Nanobody substitutions against a Bradyrhizobium ArsR family regulator

The target is an ArsR family transcriptional regulator from Bradyrhizobium: METERPLETIRQDIGRHEKRKPLFNQYHRQMLDPLRDRDWVSSSKLPDHPGTTLALLRNGWMERRSTGEGVEYRMTEAGLTELSRPR

The starting nanobody, numbered sequentially along its chain: QVQLVESGGSLVQPGGSLRLSCAASGRTSEIAVVGWFRQAPGKEREFVAAISKLTGSTNYADSAKGRFTLSRDNTKNTVYLQMNSLKPDDTAVYYCAAISLYIIAIDESEYDYWGQGTQVTVSS

Computed backbone of the complex, before any changes:
């Protein structure tokens, strides 16, 4: 049962008292797959999933930059490492 | 709880050089990108340069390219702006700012934390 067991907030288990940071999951993989070449890619060519995008940018698995015409994303080395790890 | 403090601003002759520092304290692990902005008298604040703490990727405004160089020392939680070939037009208050996401942004509205500024004056 994979979805209901985040880091808990109860006191008897220290790791469970603080929520664990989100683990690298299937939605992160889906977003990063088109970025495997580590090139900058226009936001218009990527899945539109704001929550996943925010998580990738927060964790440093992806970076965003502004261009004169919009925004682009690139997978970082850290993101490639996660994408390449066995589950 | 992130604090940013700029230093290194001073009076310098045209053609001279100056290195600004942006020192971060508090929850520095929250800092992903550091940027520099400046505001000259009578002008709007403008982007100068930004650097990713993780990758070292940079973005420079056209006015800074070729003359200014960003660098970082992650062990000291400090970003440096080396300014060479200074001109009177570079006279301004320089601000460092930071974002908690890996967004190398040119728009000041993206920046979460701000320092109080350091004055750079290039004498004519």
């Amino acid at each position: 049962m994979e979805t209901e067991r985040p880091l808990e907030t109860i006191r008897q288990d220290i790791g469970r008292h603080e929520k664990r940071k989100p683990l690298f999951n299937q939605y992160h993989r889906q977003m990063l797959d088109p970025l495997r070449d580590r090139d900058w890619v226009s936001s218009s060519k990527l899945p539109d999933h704001p929550g996943t995008t925010l998580a990738l940018l927060r964790n440093g698995w992806m970076e965003r930059r502004s261009t004169g015409e919009g925004v682009e994303y690139r997978m970082t080395e850290a993101g490639l490492t996660e994408l390449s790890r066995p589950r | 709880q992130v604090q940013l403090v700029e230093s290194g601003g001073s009076l310098v002759q045209p053609g001279g050089s100056l290195r600004l520092s942006c020192a971060a304290s508090g929850r520095t692990s929250e800092i992903a990108v550091v940027g520099w902005f400046r505001q000259a008298p009578g002008k709007e604040r403008e982007f100068v340069a930004a650097i990713s703490k993780l990758t070292g990727s940079t973005n420079y405004a056209d006015s800074a390219k070729g003359r200014f160089t960003l660098s970082r020392d992650n062990t000291k939680n400090t970003v440096y702006l080396q300014m060479n070939s200074l001109k009177p037009d570079d006279t301004a208050v320089y601000y460092c700012a930071a974002i908690s996401l890996y967004i190398i942004a040119i728009d000041e509205s993206e920046y979460d934390y701000w320092g109080q500024g350091t004055q750079v004056t290039v004498s004519s």

The structures here are predicted, and every binding outcome is computed from their interfaces rather than measured.

What happens when the binder takes S57P and N59E in CDR2 and Y102Q in CDR3? Predicted binding is far weaker, so the start remains the running best. There, binder S57 hydrogen-bonds to target R74, N59 grazes target S66, and Y102 lies against target G60 and E63 while making backbone hydrogen bonds with target L57 and R64. The variant cannot be placed reliably. Losing the serine hydroxyl or the aromatic ring could be responsible.

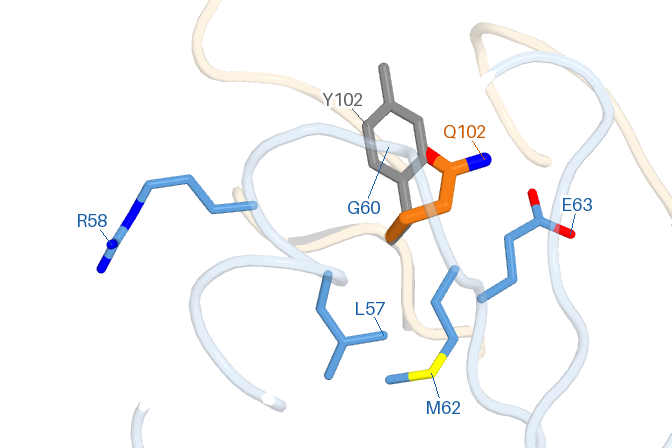
Y102Q is laid onto the earlier pose, with the old side chain gray, the new one orange, and target residues including L57, G60 and E63 blue. Throughout, dashed lines are the polar contacts of just the one model drawn; the text counts only contacts that most of the models share.

How does the binder fare with E30S in CDR1 and S52G and L54W in CDR2? It ranks far higher and becomes the running best. Binder position 30 has no stable contact either way. Glycine gives up the hydrogen bond from S52 to target E63, and tryptophan loses the leucine's contacts with target G60 and T76 without settling elsewhere. Binder I104 gains packing against target E63, but the contacts do not readily explain so large a gain.

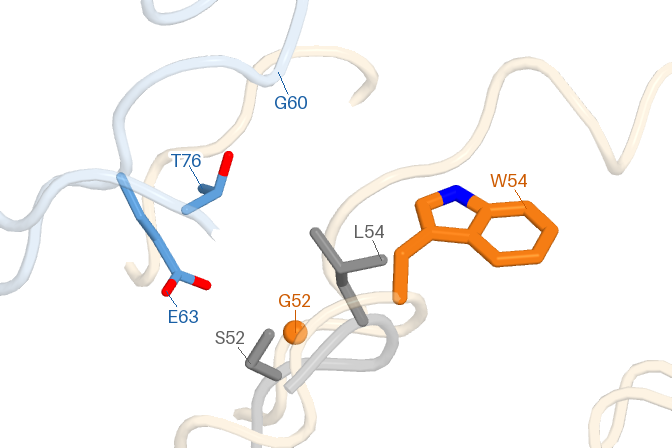
L54W and S52G are shown with target G60, E63 and T76.

What follows from adding R27K in CDR1 and I103D in CDR3? The pair scores far below the running best and is dropped. Binder R27 has no consistent partner, whereas I103 rests against target L57 and R64. No dependable pose emerges, but putting a charged aspartate where a hydrophobic side chain packs seems the likelier problem.

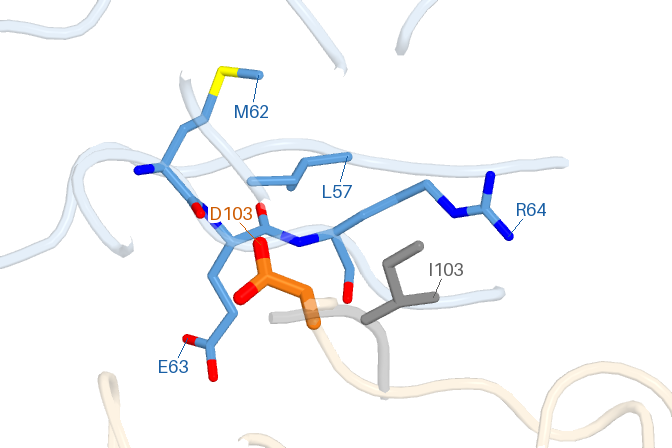
I103D is overlaid on the earlier pose beside target L57, M62, E63 and R64.

Where does a step combining G52N and N59Q in CDR2 rank? It ranks higher, and both substitutions carry forward. Binder N52 hydrogen-bonds to target E63, which glycine only brushed, while Q59 keeps the bond that N59 had by now formed with the backbone of target S66. The pose shifts, bringing binder T55 and Y102 against target T76 and taking I104 off target E63. An amide donor suits the glutamate, though neither substitution can be credited alone.

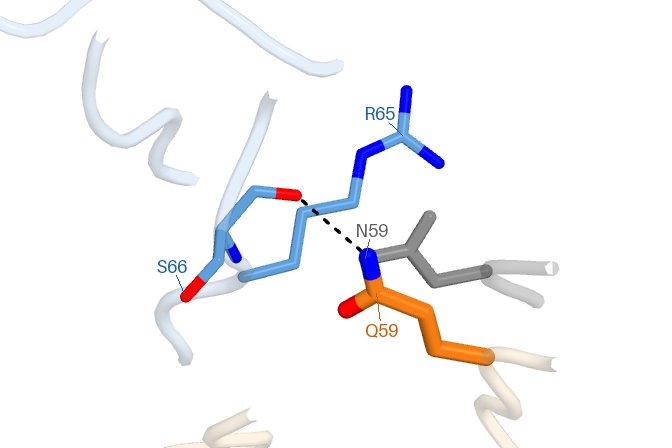
N59Q is shown with target R65 and S66.

What does Y102W alone do in CDR3? It is predicted to weaken binding greatly, so tyrosine stays. Tryptophan keeps the backbone bonds to target L57 and R64 and the packing against target L57, G60, E63 and T76. The only contact lost is between binder T55 and target T76. The larger ring may disturb the neighbouring CDR2, but the contacts hardly account for the size of the drop.

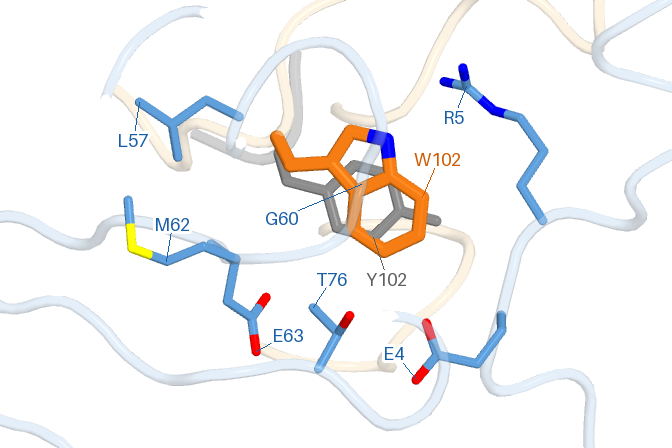
Y102W is shown among target residues including L57, G60, E63 and T76.

How does W54S in CDR2 affect predicted affinity? Predicted affinity is far lower, and tryptophan is retained. In the current running best, binder W54 lies against target E4, R5 and P6, in the loop near the N-terminus. The serine variant has no reliable placement, probably because so small a side chain cannot cover the surface that the broad indole does.

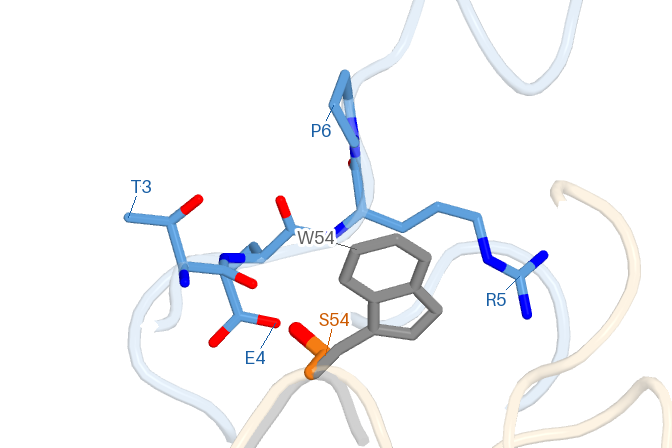
W54S is superimposed on the earlier pose near target E4, R5 and P6.

What comes of pairing N52Y in CDR2 with S100V in CDR3? The variant ranks far lower and is set aside. In the running best, binder N52 hydrogen-bonds to target E63, and the backbone of S100 bonds to target R5. Both replacements are bulkier and could crowd these polar contacts, although the new pose is too uncertain to show it.

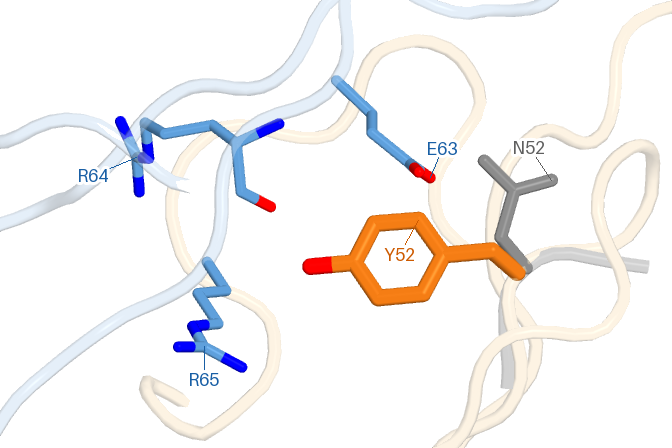
N52Y is laid onto the earlier pose with target E63, R64 and R65.

How do S30D in CDR1 and Y102A in CDR3 compare with the running best? They score far below it and are not kept. Binder position 30 loses its faint contact with target R5. A102 preserves the backbone bonds and still meets target L57 and E63, but no longer reaches G60 or T76. The pose shifts, and binder L101 gains contact with target L57. The missing ring is the likelier cause, suggesting that backbone pairing alone is not enough.

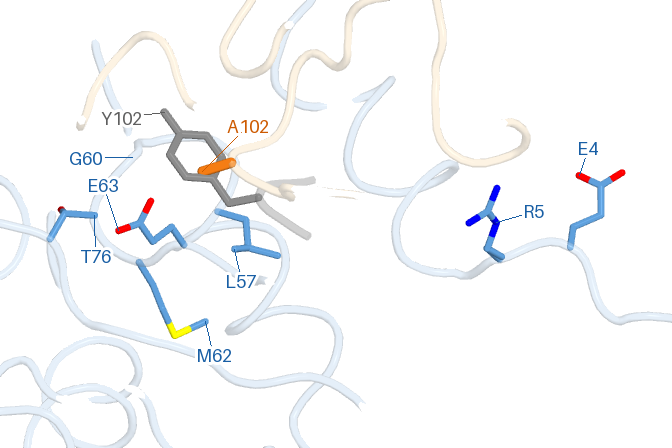
Y102A is shown with target residues including L57, G60, E63 and T76.

What if CDR3 takes L101W, Y102F and A105P together? Predicted binding is much weaker, leaving the running best unchanged. Before the step, binder L101 sits against target L54 and R58, Y102 pairs with the target backbone, and A105 skims target S66. Afterwards there is no trustworthy pose. Extra bulk, a lost hydroxyl or proline's backbone constraint could each contribute.

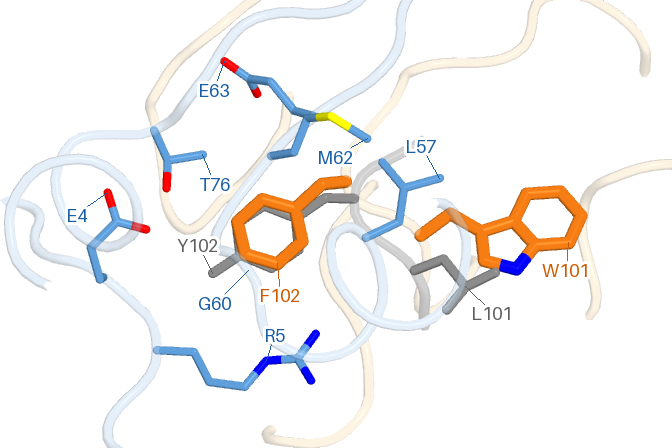
Y102F and L101W are overlaid on the earlier pose near target L57, G60, E63 and T76.

What is the effect of A32E in CDR1 with W54T and T55N in CDR2? This step ranks far lower and is discarded. In the running best, binder A32 grazes target R5, W54 covers target E4 to P6, and T55 hydrogen-bonds to target E63 while touching T76. The variant's contacts are unresolved. Shrinking W54 may be enough to explain the result, as W54S suggests.

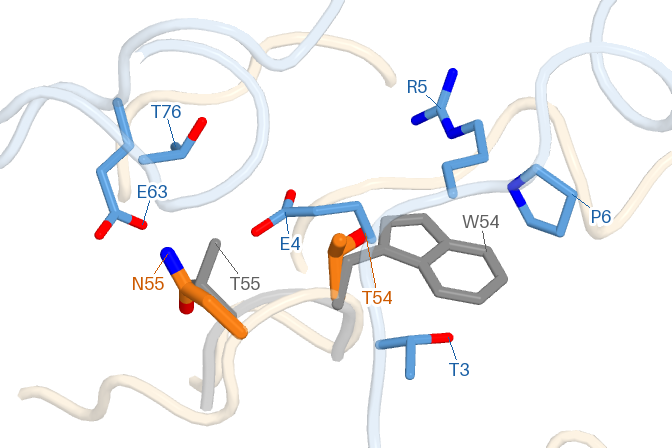
T55N and W54T are placed on the earlier pose with target E4, R5, P6, E63 and T76.

How does S100L in CDR3 fare by itself? It scores far below the running best, so serine stays. Binder S100 bonds to target R5 through its backbone, which leucine could in principle also do, yet no convincing pose forms. Together with the step containing S100V, this suggests that the loop's shape depends on a small or polar residue here.

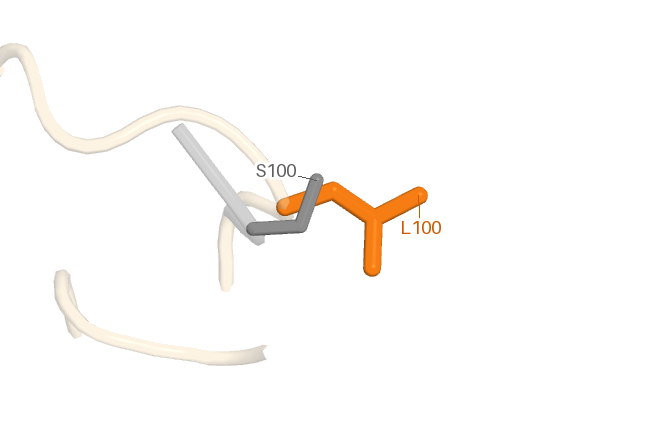
S100L is laid onto the earlier pose, with no target residue close enough to draw.

What results from R27N and S29G in CDR1 plus I104Q in CDR3? Predicted affinity is much lower, and none is carried forward. Binder R27 has no lasting contact beforehand, and S29 only brushes target R5 and T9. Binder I104 pairs its backbone with target R64 and leans on R65. Polar glutamine may pack less well there, but the variant's placement is uncertain and the CDR1 substitutions could also matter.

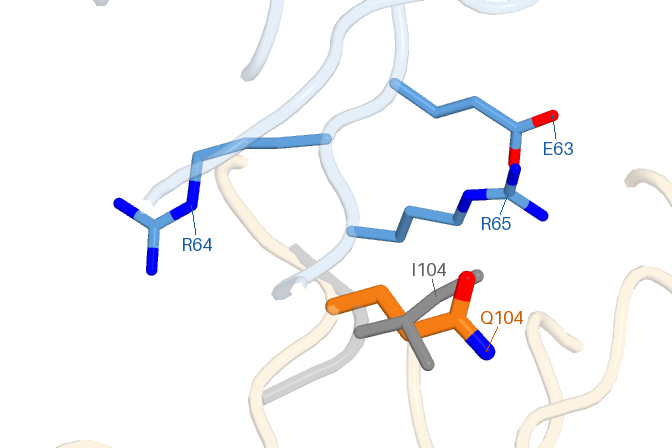
I104Q is superimposed on the earlier pose beside target E63, R64 and R65.

Where does the binder rank with R27L, W54M and I104W, one in each CDR? It ranks far lower, and the running best stands. Binder L27, like the arginine, finds no steady partner. W104 keeps the contacts with target R64 and R65, adding packing against target W40 and a hydrogen bond to E63. However, the pose is different, and binder M54 meets target G60 and A78 instead of the N-terminal loop. New contacts at one position need not improve the whole interface.

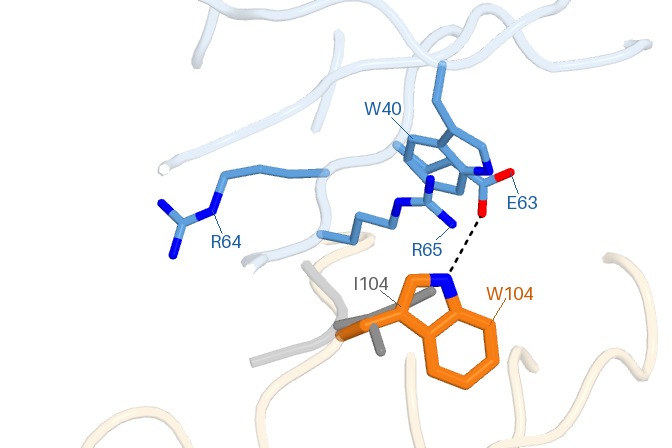
I104W is shown with target W40, E63, R64 and R65.

What does L101E in CDR3 do? It is predicted to weaken binding sharply and is rejected. Binder L101 rests on target L54 and R58, both in a helix. Glutamate might seem a partner for that arginine, but the variant has no reliable pose. The site appears to favor nonpolar packing, presumably against the leucine and the arginine's hydrocarbon stem.

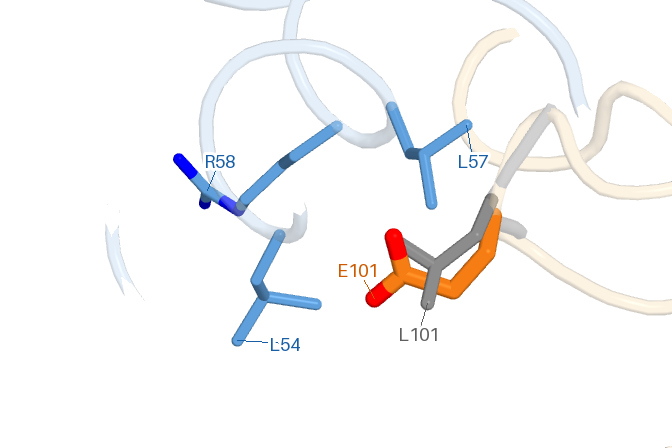
L101E is overlaid on the earlier pose near target L54, L57 and R58.

How does L101T fare at the same position? Predicted binding is again far weaker, and leucine remains. Threonine is uncharged, yet this variant cannot be placed with confidence either, so charge alone does not explain both results. Being shorter and more polar than leucine, it probably covers target L54 and R58 poorly.

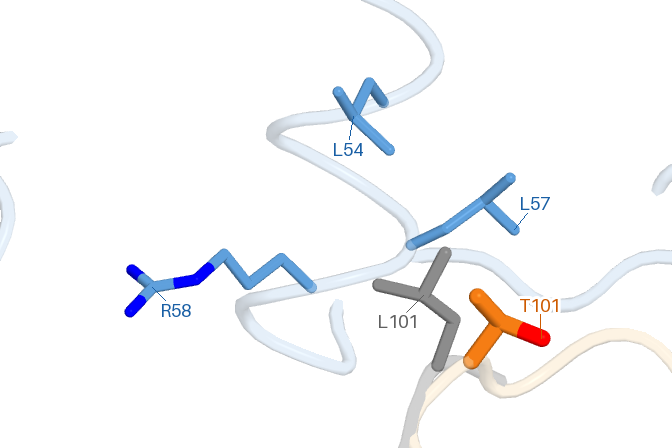
L101T is placed on the earlier pose near target L54, L57 and R58.

What happens with Q59E in CDR2 and Y102S and I103G in CDR3? The combination scores far below the running best and is dropped. The new contacts are uncertain, but glutamate lacks the amide with which binder Q59 bonds to the backbone of target S66. Serine and glycine also strip away most of the bulk that Y102 and I103 set against target L57 and its surroundings. Any of these losses could matter.

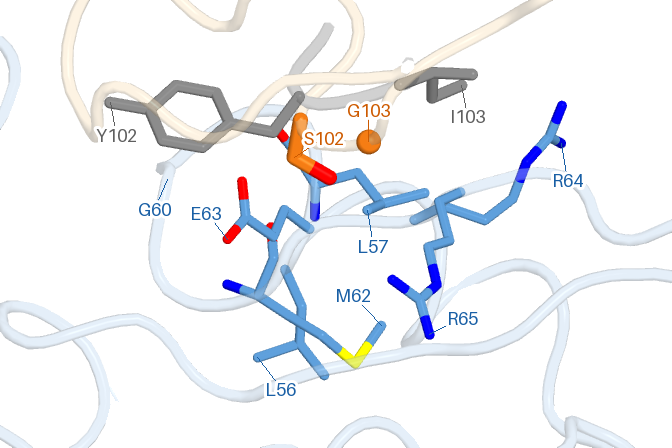
Y102S and I103G are laid onto the earlier pose with target residues including L57, G60, E63 and R64.

What is the effect of I104L in CDR3? Predicted affinity is higher, making this the running best. Leucine keeps the backbone pairing with target R64 and the packing against R65, while binder Q59 gains packing against target S66. Moving the side chain's branch preserves size and hydrophobicity, and may let the surfaces fit more closely.

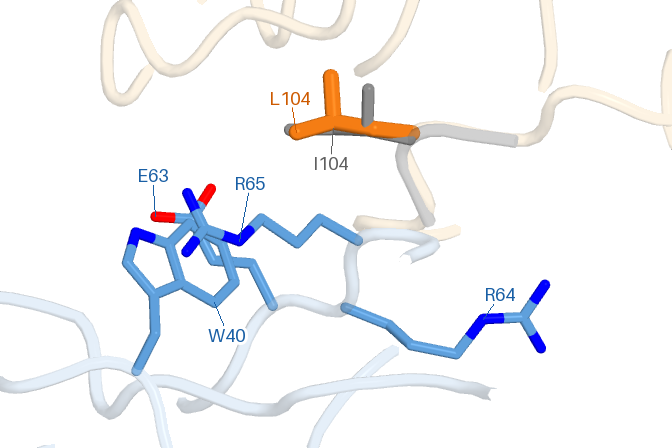
I104L is shown with target W40, E63, R64 and R65.

The best design overall carries E30S, S52N, L54W, N59Q and I104L, ranks far higher than the start, and has a confidently predicted interface. Its sequence is: QVQLVESGGSLVQPGGSLRLSCAASGRTSSIAVVGWFRQAPGKEREFVAAINKWTGSTQYADSAKGRFTLSRDNTKNTVYLQMNSLKPDDTAVYYCAAISLYILAIDESEYDYWGQGTQVTVSS

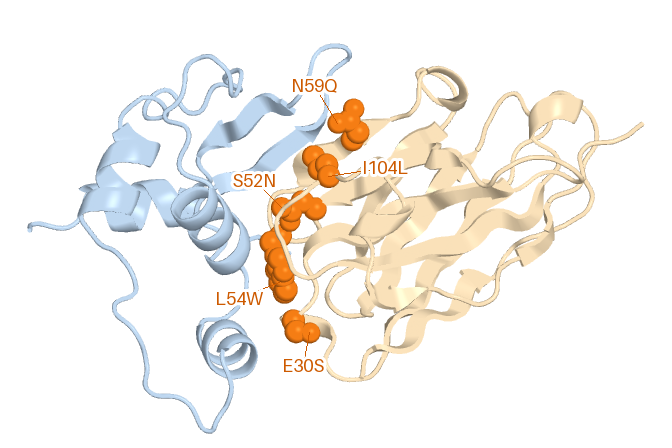
The whole final complex shows the target in pale blue and the binder in pale orange, with side chains that differ from the start as orange spheres.

The predictions favor a CDR3 whose backbone pairs with target L57 and R64 through binder positions 102 and 104. They favor leucine at 101 against the target helix, tyrosine at 102, and aliphatic side chains at 103 and 104, with leucine preferred at 104. Binder I106 touches target S66 and E110 forms a salt bridge with target R64, though neither is varied.

In CDR2, the favored design offers hydrogen-bond donors: N52, T55 and S57 to target E63, and Q59 to the backbone of target S66. Binder S57 also bonds to target R74, and the large ring of W54 covers target E4 to P6. In CDR1, R27 ends up in a salt bridge with target D13 and S29 rests on target T9, but their value is not isolated.

The predictions argue most directly against serine at binder position 54, leucine at 100, polar residues at 101 and tryptophan at 102. Combined steps also caution against shrinking Y102 or replacing I103 with a charged or tiny residue.